Substitutions in a minibinder against Immunity protein 50

An arginine stands between a pair of prolines and a lysine on Immunity protein 50 from Streptomyces, the target here. The modelled site also includes a separate helix and neighbouring strands.

The target sequence, possibly one domain of the protein: MQWITLLNNPEGINAIYLQDPPDLHGVRIHEVSLQVEGPTLKLRFDLPAHPDHPPRKWLAQKYNTVQVELSFSGLKSISLSGFGTDISTDVSLTGEDGVNVKATSAGFHLQANATTAFVSKLSAYANEL

The starting 63-residue minibinder: PRNMLMALFLGNVTEEEVRLLSMYFDSMSEEEFERLVDRAQEAPDEEIDRIRQAMIDEMRALQ

Structure prediction before any mutation:
Amino acid sequence: MQWITLLNNPEGINAIYLQDPPDLHGVRIHEVSLQVEGPTLKLRFDLPAHPDHPPRKWLAQKYNTVQVELSFSGLKSISLSGFGTDISTDVSLTGEDGVNVKATSAGFHLQANATTAFVSKLSAYANEL
Amino acid sequence: PRNMLMALFLGNVTEEEVRLLSMYFDSMSEEEFERLVDRAQEAPDEEIDRIRQAMIDEMRALQ
Repeated sequence: MQWITLLNNPEGINAIYLQDPPDLHGVRIHEVSLQVEGPTLKLRFDLPAHPDHPPRKWLAQKYNTVQVELSFSGLKSISLSGFGTDISTDVSLTGEDGVNVKATSAGFHLQANATTAFVSKLSAYANEL
Repeated sequence: PRNMLMALFLGNVTEEEVRLLSMYFDSMSEEEFERLVDRAQEAPDEEIDRIRQAMIDEMRALQ
């Protein structure tokens, strides 16, 4: 729950997780993107728990994995090193001087400070593995 | 209710577009809202994308 309280628009996630949303431990990173507009950092990853209140269409499709894209806007600083095709990391958000995000694992390091954080994409798919 | 619409319609949006979508949802009657939720539950992704863009365009035109 801690990380979701730092988002400007938590209501979409709160709709599909009536219990607390999962902590962001060992999440699989699919994309890290930097855009000069904002400036903005986008981080796209799978949530590590199944939704407990999914939309009916997700149930009909047998989707079991929620994917989110968090966008960090008004980016003030960023440090990014390492990158690869298989990133699993804890993701930590803290609310000091705006929003701070940190994700560090073997061979991957991301740390950033931004004015705001928001959900820019929320989707689901069937993960059979 | 409004939370479920946000879950169904978030996709590749900017911060401004999230704000515009929120404004659109805030302007809806309860009946309009329920119809949109029902429609979104049945719509393929391509239709969701068209509806999202139409809602954003409408709110942008009002600014």

Every binding verdict rests on an assessment of computed structures, so neither contacts nor outcomes are measured. Each candidate is made from the running best and compared with it. Residues belong to the binder unless marked as the target's.

Is R2K+Q41E a stronger binder, a weaker binder, or no different? Arg2 has no steady contact. Gln41, in helix 3, packs on target Arg56 and hydrogen-bonds to the backbone of target Arg56 and Lys57.

Prediction: Stronger, and it becomes the running best. Glu41 keeps those contacts and adds target Pro55, while Lys2 stays uninvolved. A negative charge at glutamine's reach probably suits this basic patch, though the substitutions are not separated here.

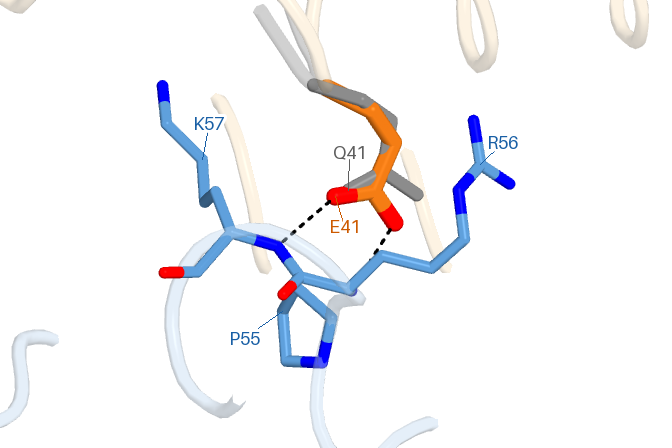
Q41E beside target Pro55, Arg56 and Lys57, with the old side chain gray, the new one orange and target residues blue. Dashes in these pictures mark polar contacts in a single prediction; the description keeps to bonds found in a majority of the models.

Should M6F go into the affinity-maturation round? Met6, in helix 1, rests against target Glu11 and Gly12.

Prediction: Yes; it seems to boost binding and is carried forward. Phe6 touches only target Glu11, and Leu10 stops packing on target Leu122. These contacts do not explain the gain, although a rigid ring may cover the target helix better than flexible methionine.

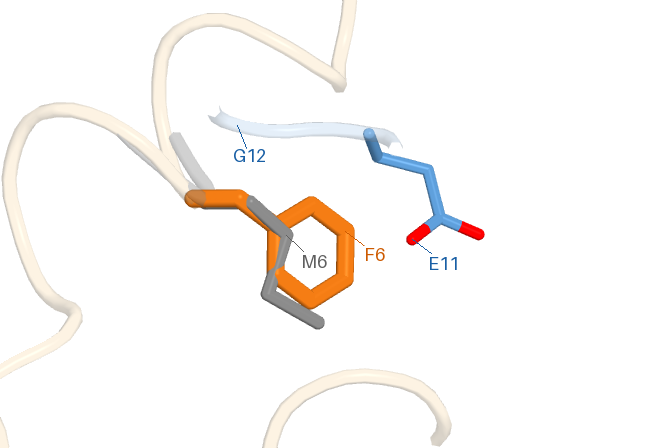
M6F with target Glu11 and Gly12.

Should I prioritize S29N+D38E when choosing which binders to make? Ser29 is a loop residue without a steady contact, while Asp38 in helix 3 forms a salt bridge with target Arg56.

Prediction: No particular reason; binding is about the same, and the running best stays. Neither new residue engages the target, which suggests that this salt bridge is dispensable.

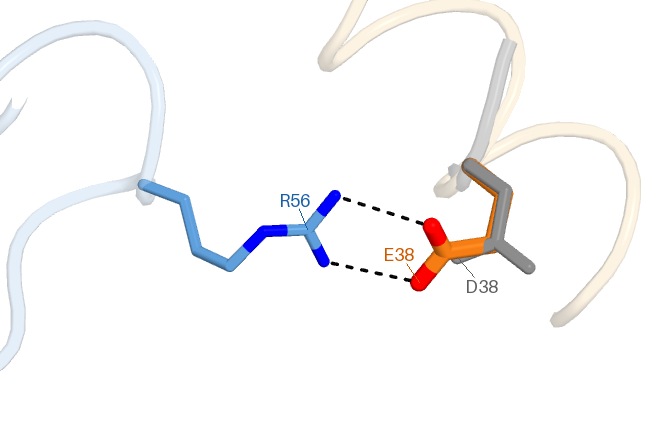
D38E with target Arg56.

Does binding survive V18A+D38E intact? Val18, in helix 2, lies against target Asn9 and Phe118, and Asp38 pairs with target Arg56.

Prediction: Yes, essentially intact, and the running best is unchanged. Ala18 only grazes its neighbours, the salt bridge disappears again, and Leu8 gains packing on target Lys57. Valine's extra bulk apparently contributes little.

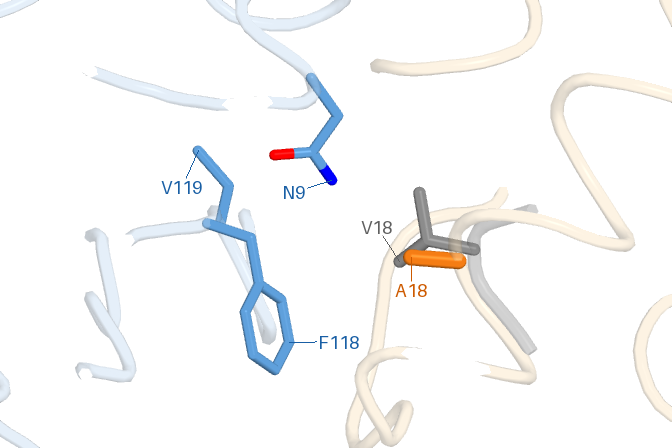
V18A with target Asn9, Phe118 and Val119.

Does M4R+R35E compromise recognition of the target? Met4, in helix 1, packs on target Ala15 and Pro55. Arg35, in helix 3, has no steady partner.

Prediction: Yes, recognition is compromised, and the candidate is dropped. Arg4 trades that packing for target His53 and hydrogen bonds to the backbone of target His53 and Pro54. Glu41 loses its side-chain bond to target Lys57, though it gains a backbone one. Glu35 makes no contact, so the likelier cause is putting a charge where a nonpolar side chain fitted.

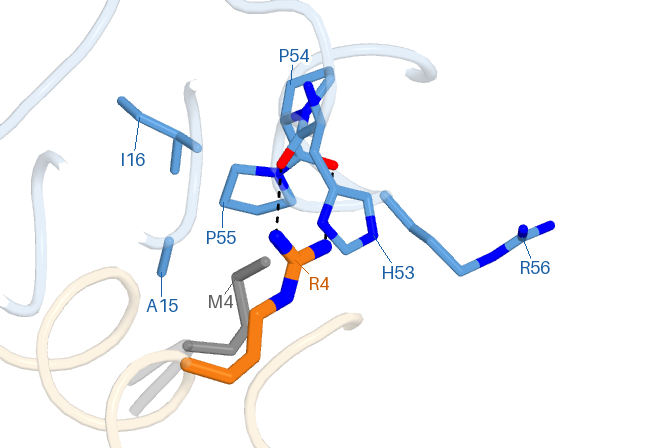
M4R with target Ala15, Ile16, His53, Pro54, Pro55 and Arg56.

Would V13G+E15R disrupt binding to the target? Loop residue Val13 packs on target Ser120 and shares a backbone hydrogen bond with it. Glu15, in helix 2, hydrogen-bonds to target Asn8 and Thr116 and lies against target Phe118.

Prediction: Yes, severely, so it is discarded. Gly13 keeps only the backbone bond, and Arg15 stays on target Phe118 but bonds to target Ser73 instead. Leu10 and Asn12 lose their backbone bonds to the target strand. Glycine may loosen the loop, the charge reversal may displace it, or both.

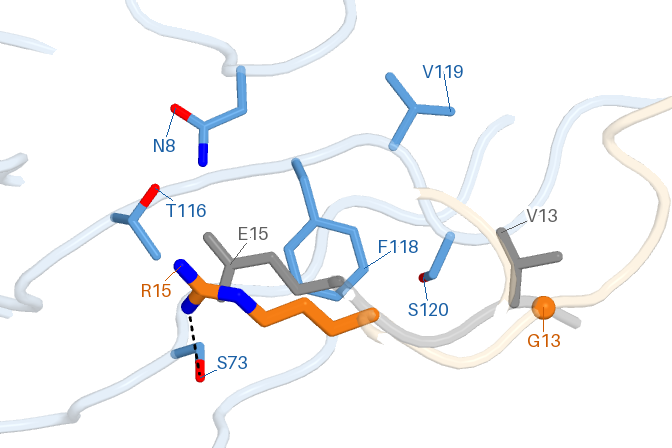
V13G+E15R with target Asn8, Ser73, Thr116, Phe118, Val119 and Ser120.

Does E42D belong under stronger binder, weaker binder, or no change? Glu42, in helix 3, has no steady contact at this stage.

Prediction: No change, so Glu42 remains. Asp42 forms a salt bridge with target Arg56 while Asp38 loses its own. The arginine seems merely to exchange acidic partners.

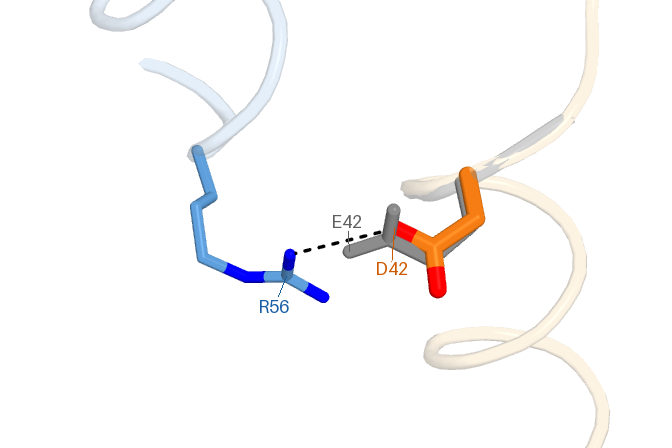
E42D with target Arg56.

Does N12E+V18A+R52K merit a place in affinity maturation? Loop residue Asn12 shares a backbone hydrogen bond with target Ser120, Val18 touches target Asn9 and Phe118, and Arg52 in helix 4 has no steady contact.

Prediction: Yes; it seems to boost binding and becomes the running best. Glu12 loses the backbone bond and sits near the like charge of target Glu69, Ala18 just brushes target Asn9, and Lys52 stays uninvolved. Gly11 replaces Leu10 as the backbone partner of target Leu122, while Leu10 packs on that leucine and Leu8 on target Lys57. A better-seated loop may outweigh the repulsion, but no single substitution can be credited.

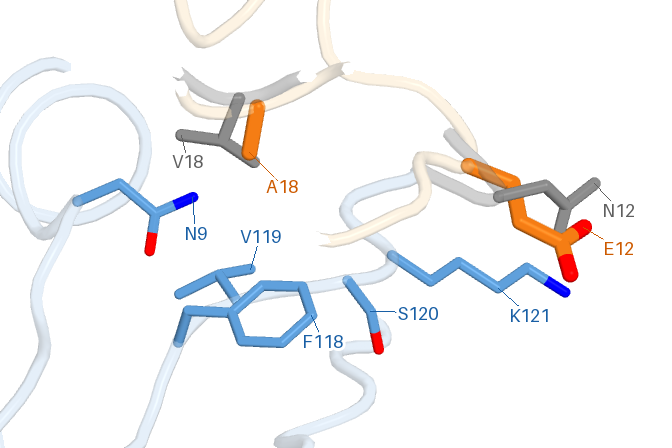
N12E+V18A with target Asn9, Phe118, Val119, Ser120 and Lys121.

Should L10I+T14A+A40K be high on my list of binders to make? Leu10, at the end of helix 1, packs on target Val119 and Leu122. Thr14 grazes target Phe118, and the backbone of Ala40 hydrogen-bonds to target Lys57.

Prediction: No, deprioritize it; binding falls steeply and the running best stays. The model cannot place this binder reliably, so its contacts are unknown. Isoleucine's branching might fit the nonpolar patch poorly, or Lys40 might repel target Lys57.

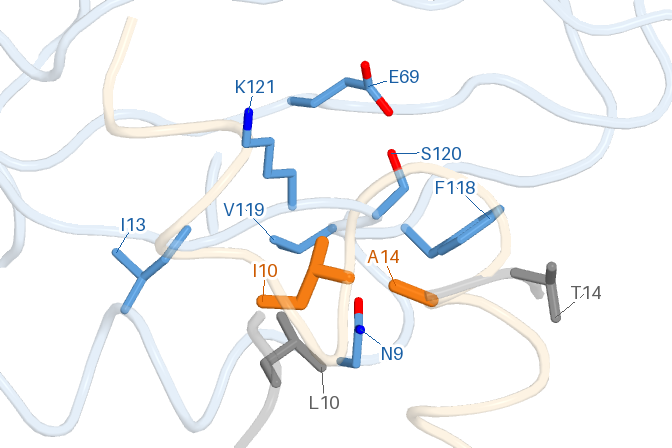
L10I+T14A laid onto the earlier design's pose, with target Asn9, Ile13, Glu69 and Phe118 through Lys121.

Does binding come through A43M+P44S intact? In the loop after helix 3, Ala43 hydrogen-bonds through its backbone to target Lys57, and Pro44 has no steady contact.

Prediction: Yes, about intact, and the running best is retained. Met43 keeps the bond and Ser44 adds nothing. A bond made by the backbone plausibly tolerates a different side chain.

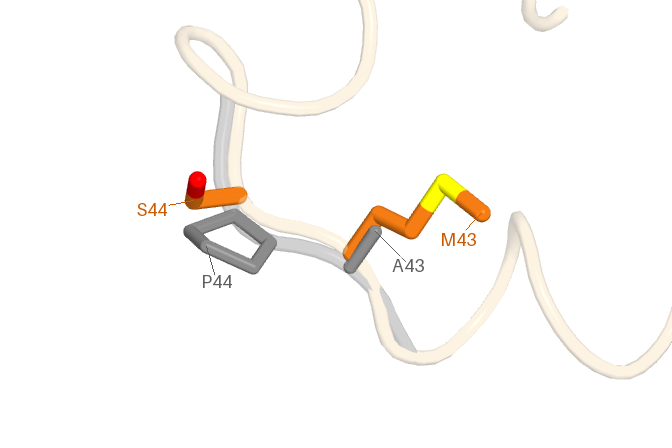
A43M+P44S, with no target residue close enough to be drawn.

Is recognition of the target compromised by V13H+A18L+D45Q? Val13 packs on and backbone-bonds to target Ser120, Ala18 brushes target Asn9, and Asp45 in helix 4 has no steady partner.

Prediction: Yes, badly, and the candidate is set aside. His13 keeps the backbone bond without the packing, Leu18 presses on target Phe118, and Gln45 makes no contact. Glu15 loses its bond to target Thr116. Larger residues may shift this segment off the strand. As with V13G+E15R, losing valine's packing accompanies a large drop, but neither candidate isolates it.

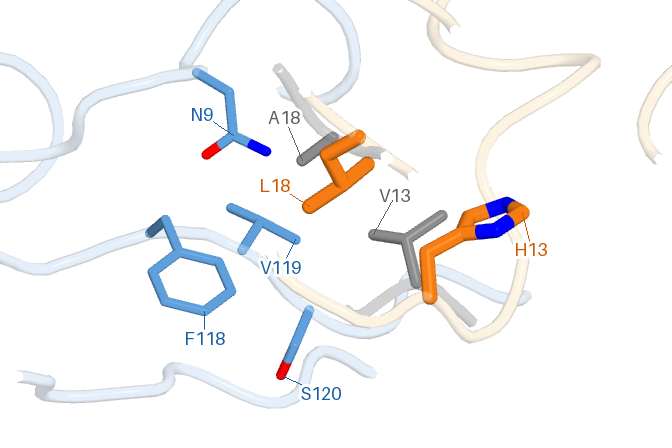
V13H+A18L with target Asn9, Phe118, Val119 and Ser120.

Would M4I+T14Y+E41D disturb binding? Met4 spans target Ala15 and Pro55, and Thr14 grazes target Phe118. Glu41 packs on target Pro55 and Arg56 and bonds to the backbone of target Arg56 and Lys57.

Prediction: Yes, binding is heavily disrupted, and nothing is carried forward. Ile4 reaches only target Pro55, and Tyr14 still scarcely meets target Phe118. Asp41 forms a salt bridge with target Arg56 but loses the packing and the bond to that residue's backbone. Shorter reach at positions 4 and 41 may be responsible; charge alone seems insufficient.

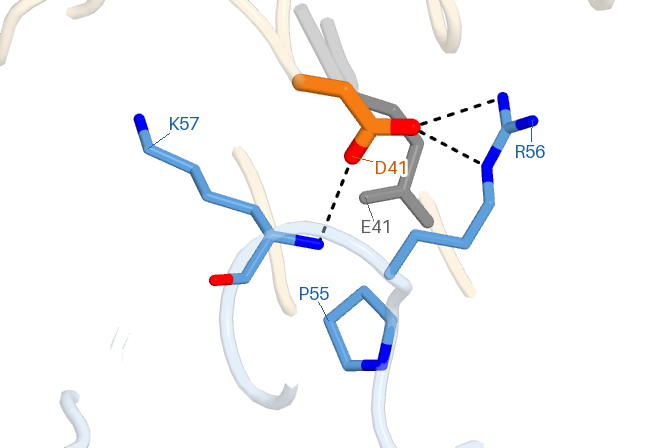
E41D with target Pro55, Arg56 and Lys57.

Which bin fits K2R+S29N: stronger, weaker, or no change? Lys2 and Ser29 both sit in loops without steady target contacts.

Prediction: No change, and the running best stands. Neither replacement engages the target. Since restoring Arg2 appears harmless, the earlier gain from R2K+Q41E more likely comes from Glu41.

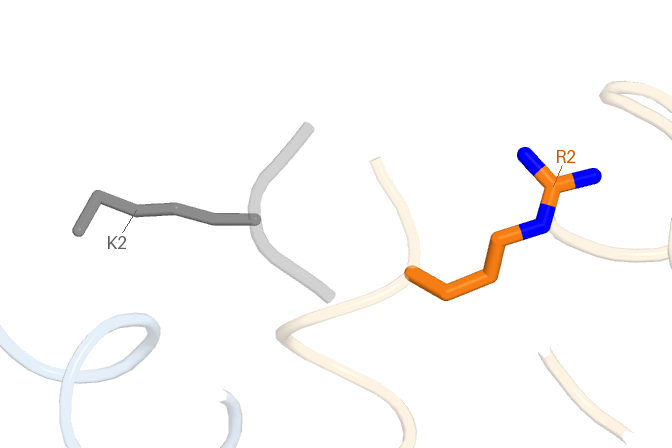
K2R with the old binder laid onto the new pose and no target residue close enough to be drawn.

Should N3F+E42D enter the affinity-maturation round? Asn3, just before helix 1, lightly touches target Glu11 and Ala15. In the current running best, Glu42 forms a salt bridge with target Arg56.

Prediction: No; it seems to undermine binding greatly and is dropped. Phe3 packs on both target residues, while Asp42 has no steady contact. E42D alone is neutral in an earlier design, which casts suspicion on the bulky ring, but this time the salt bridge is also lost, so either could matter.

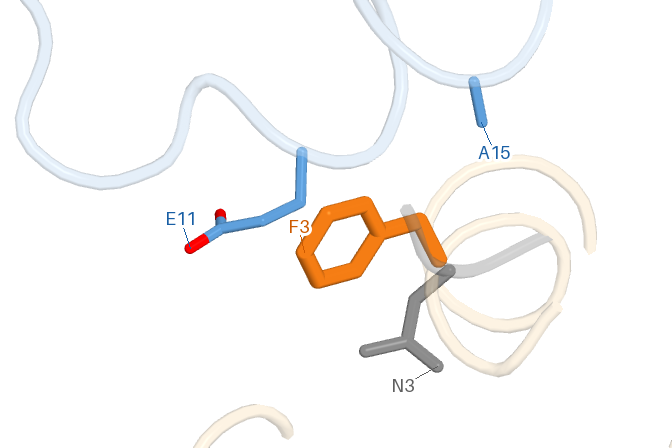
N3F with target Glu11 and Ala15.

Does K2Q+E41V deserve priority among binders to make? Lys2 has no steady partner, while Glu41 packs on target Pro55 and Arg56 and bonds to the backbone of target Arg56 and Lys57.

Prediction: No; binding falls sharply, and the running best holds. Gln2 makes no contact, and Val41 retains only packing on target Arg56. Leu8 and Ala40 lose target Lys57, although Asp45 gains a salt bridge to it. Valine's side chain cannot hydrogen-bond, which probably loosens the hold on this patch.

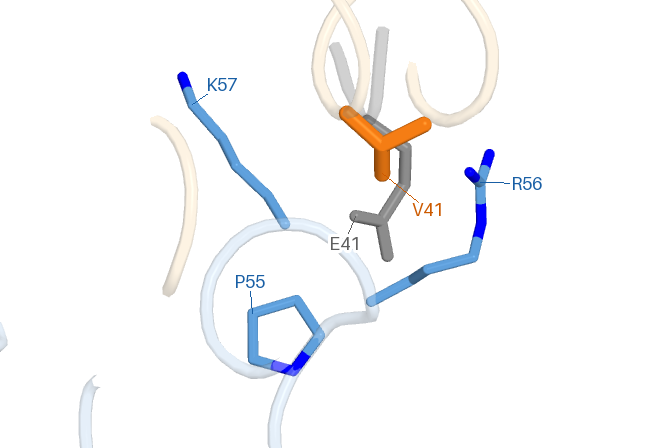
E41V with target Pro55, Arg56 and Lys57.

Is binding intact after E15N+A18Q+E41W? Glu15 bonds to target Ser73 and Thr116 and rests on target Phe118. Ala18 brushes target Asn9, and Glu41 engages target Pro55 through Lys57.

Prediction: No, it weakens greatly, and the candidate is discarded. No trustworthy binding arrangement emerges. Removing both glutamates may release both sides of the interface, but the three substitutions cannot be disentangled.

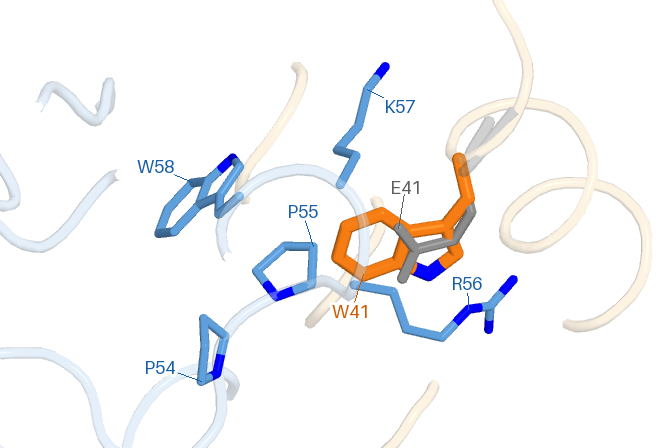
E41W laid onto the earlier design's pose, with target Pro54 through Trp58.

The best design overall combines R2K+Q41E, M6F and N12E+V18A+R52K. Its modelled interface is confident, and it is predicted to bind far better than the start.

Final sequence: PKNMLFALFLGEVTEEEARLLSMYFDSMSEEEFERLVDRAEEAPDEEIDRIKQAMIDEMRALQ

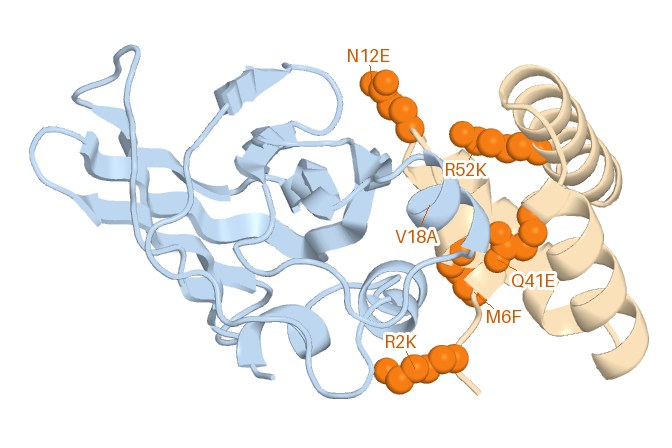
The final complex, with the target pale blue, the binder pale orange and side chains that differ from the start as orange spheres.

At target Pro55, Arg56 and Lys57, the predictions favor glutamate at binder position 41, long enough to pack and able to accept backbone hydrogen bonds. Leu8 and the backbones of residues 40 and 43 support it. Along the target helix, they favor an aromatic ring at 6 and methionine at 4, spanning target Ala15 and Pro55.

On the target strands, they favor leucine at 10 against target Val119 and Leu122, backbone pairing through Gly11 and Val13, and glutamate at 15 by target Ser73, Thr116 and Phe118. Small residues suffice at 18, and Glu12 is accepted despite a nearby like charge.

The predictions argue against positive charge at 4 or 15, bulk at 3 or 18, and replacing Leu10, Val13 or Glu41, though each warning comes from combined substitutions. Positions 2, 29, 38, 43 and 44 appear more forgiving, and a new salt bridge to target Arg56 is no guarantee of better predicted binding.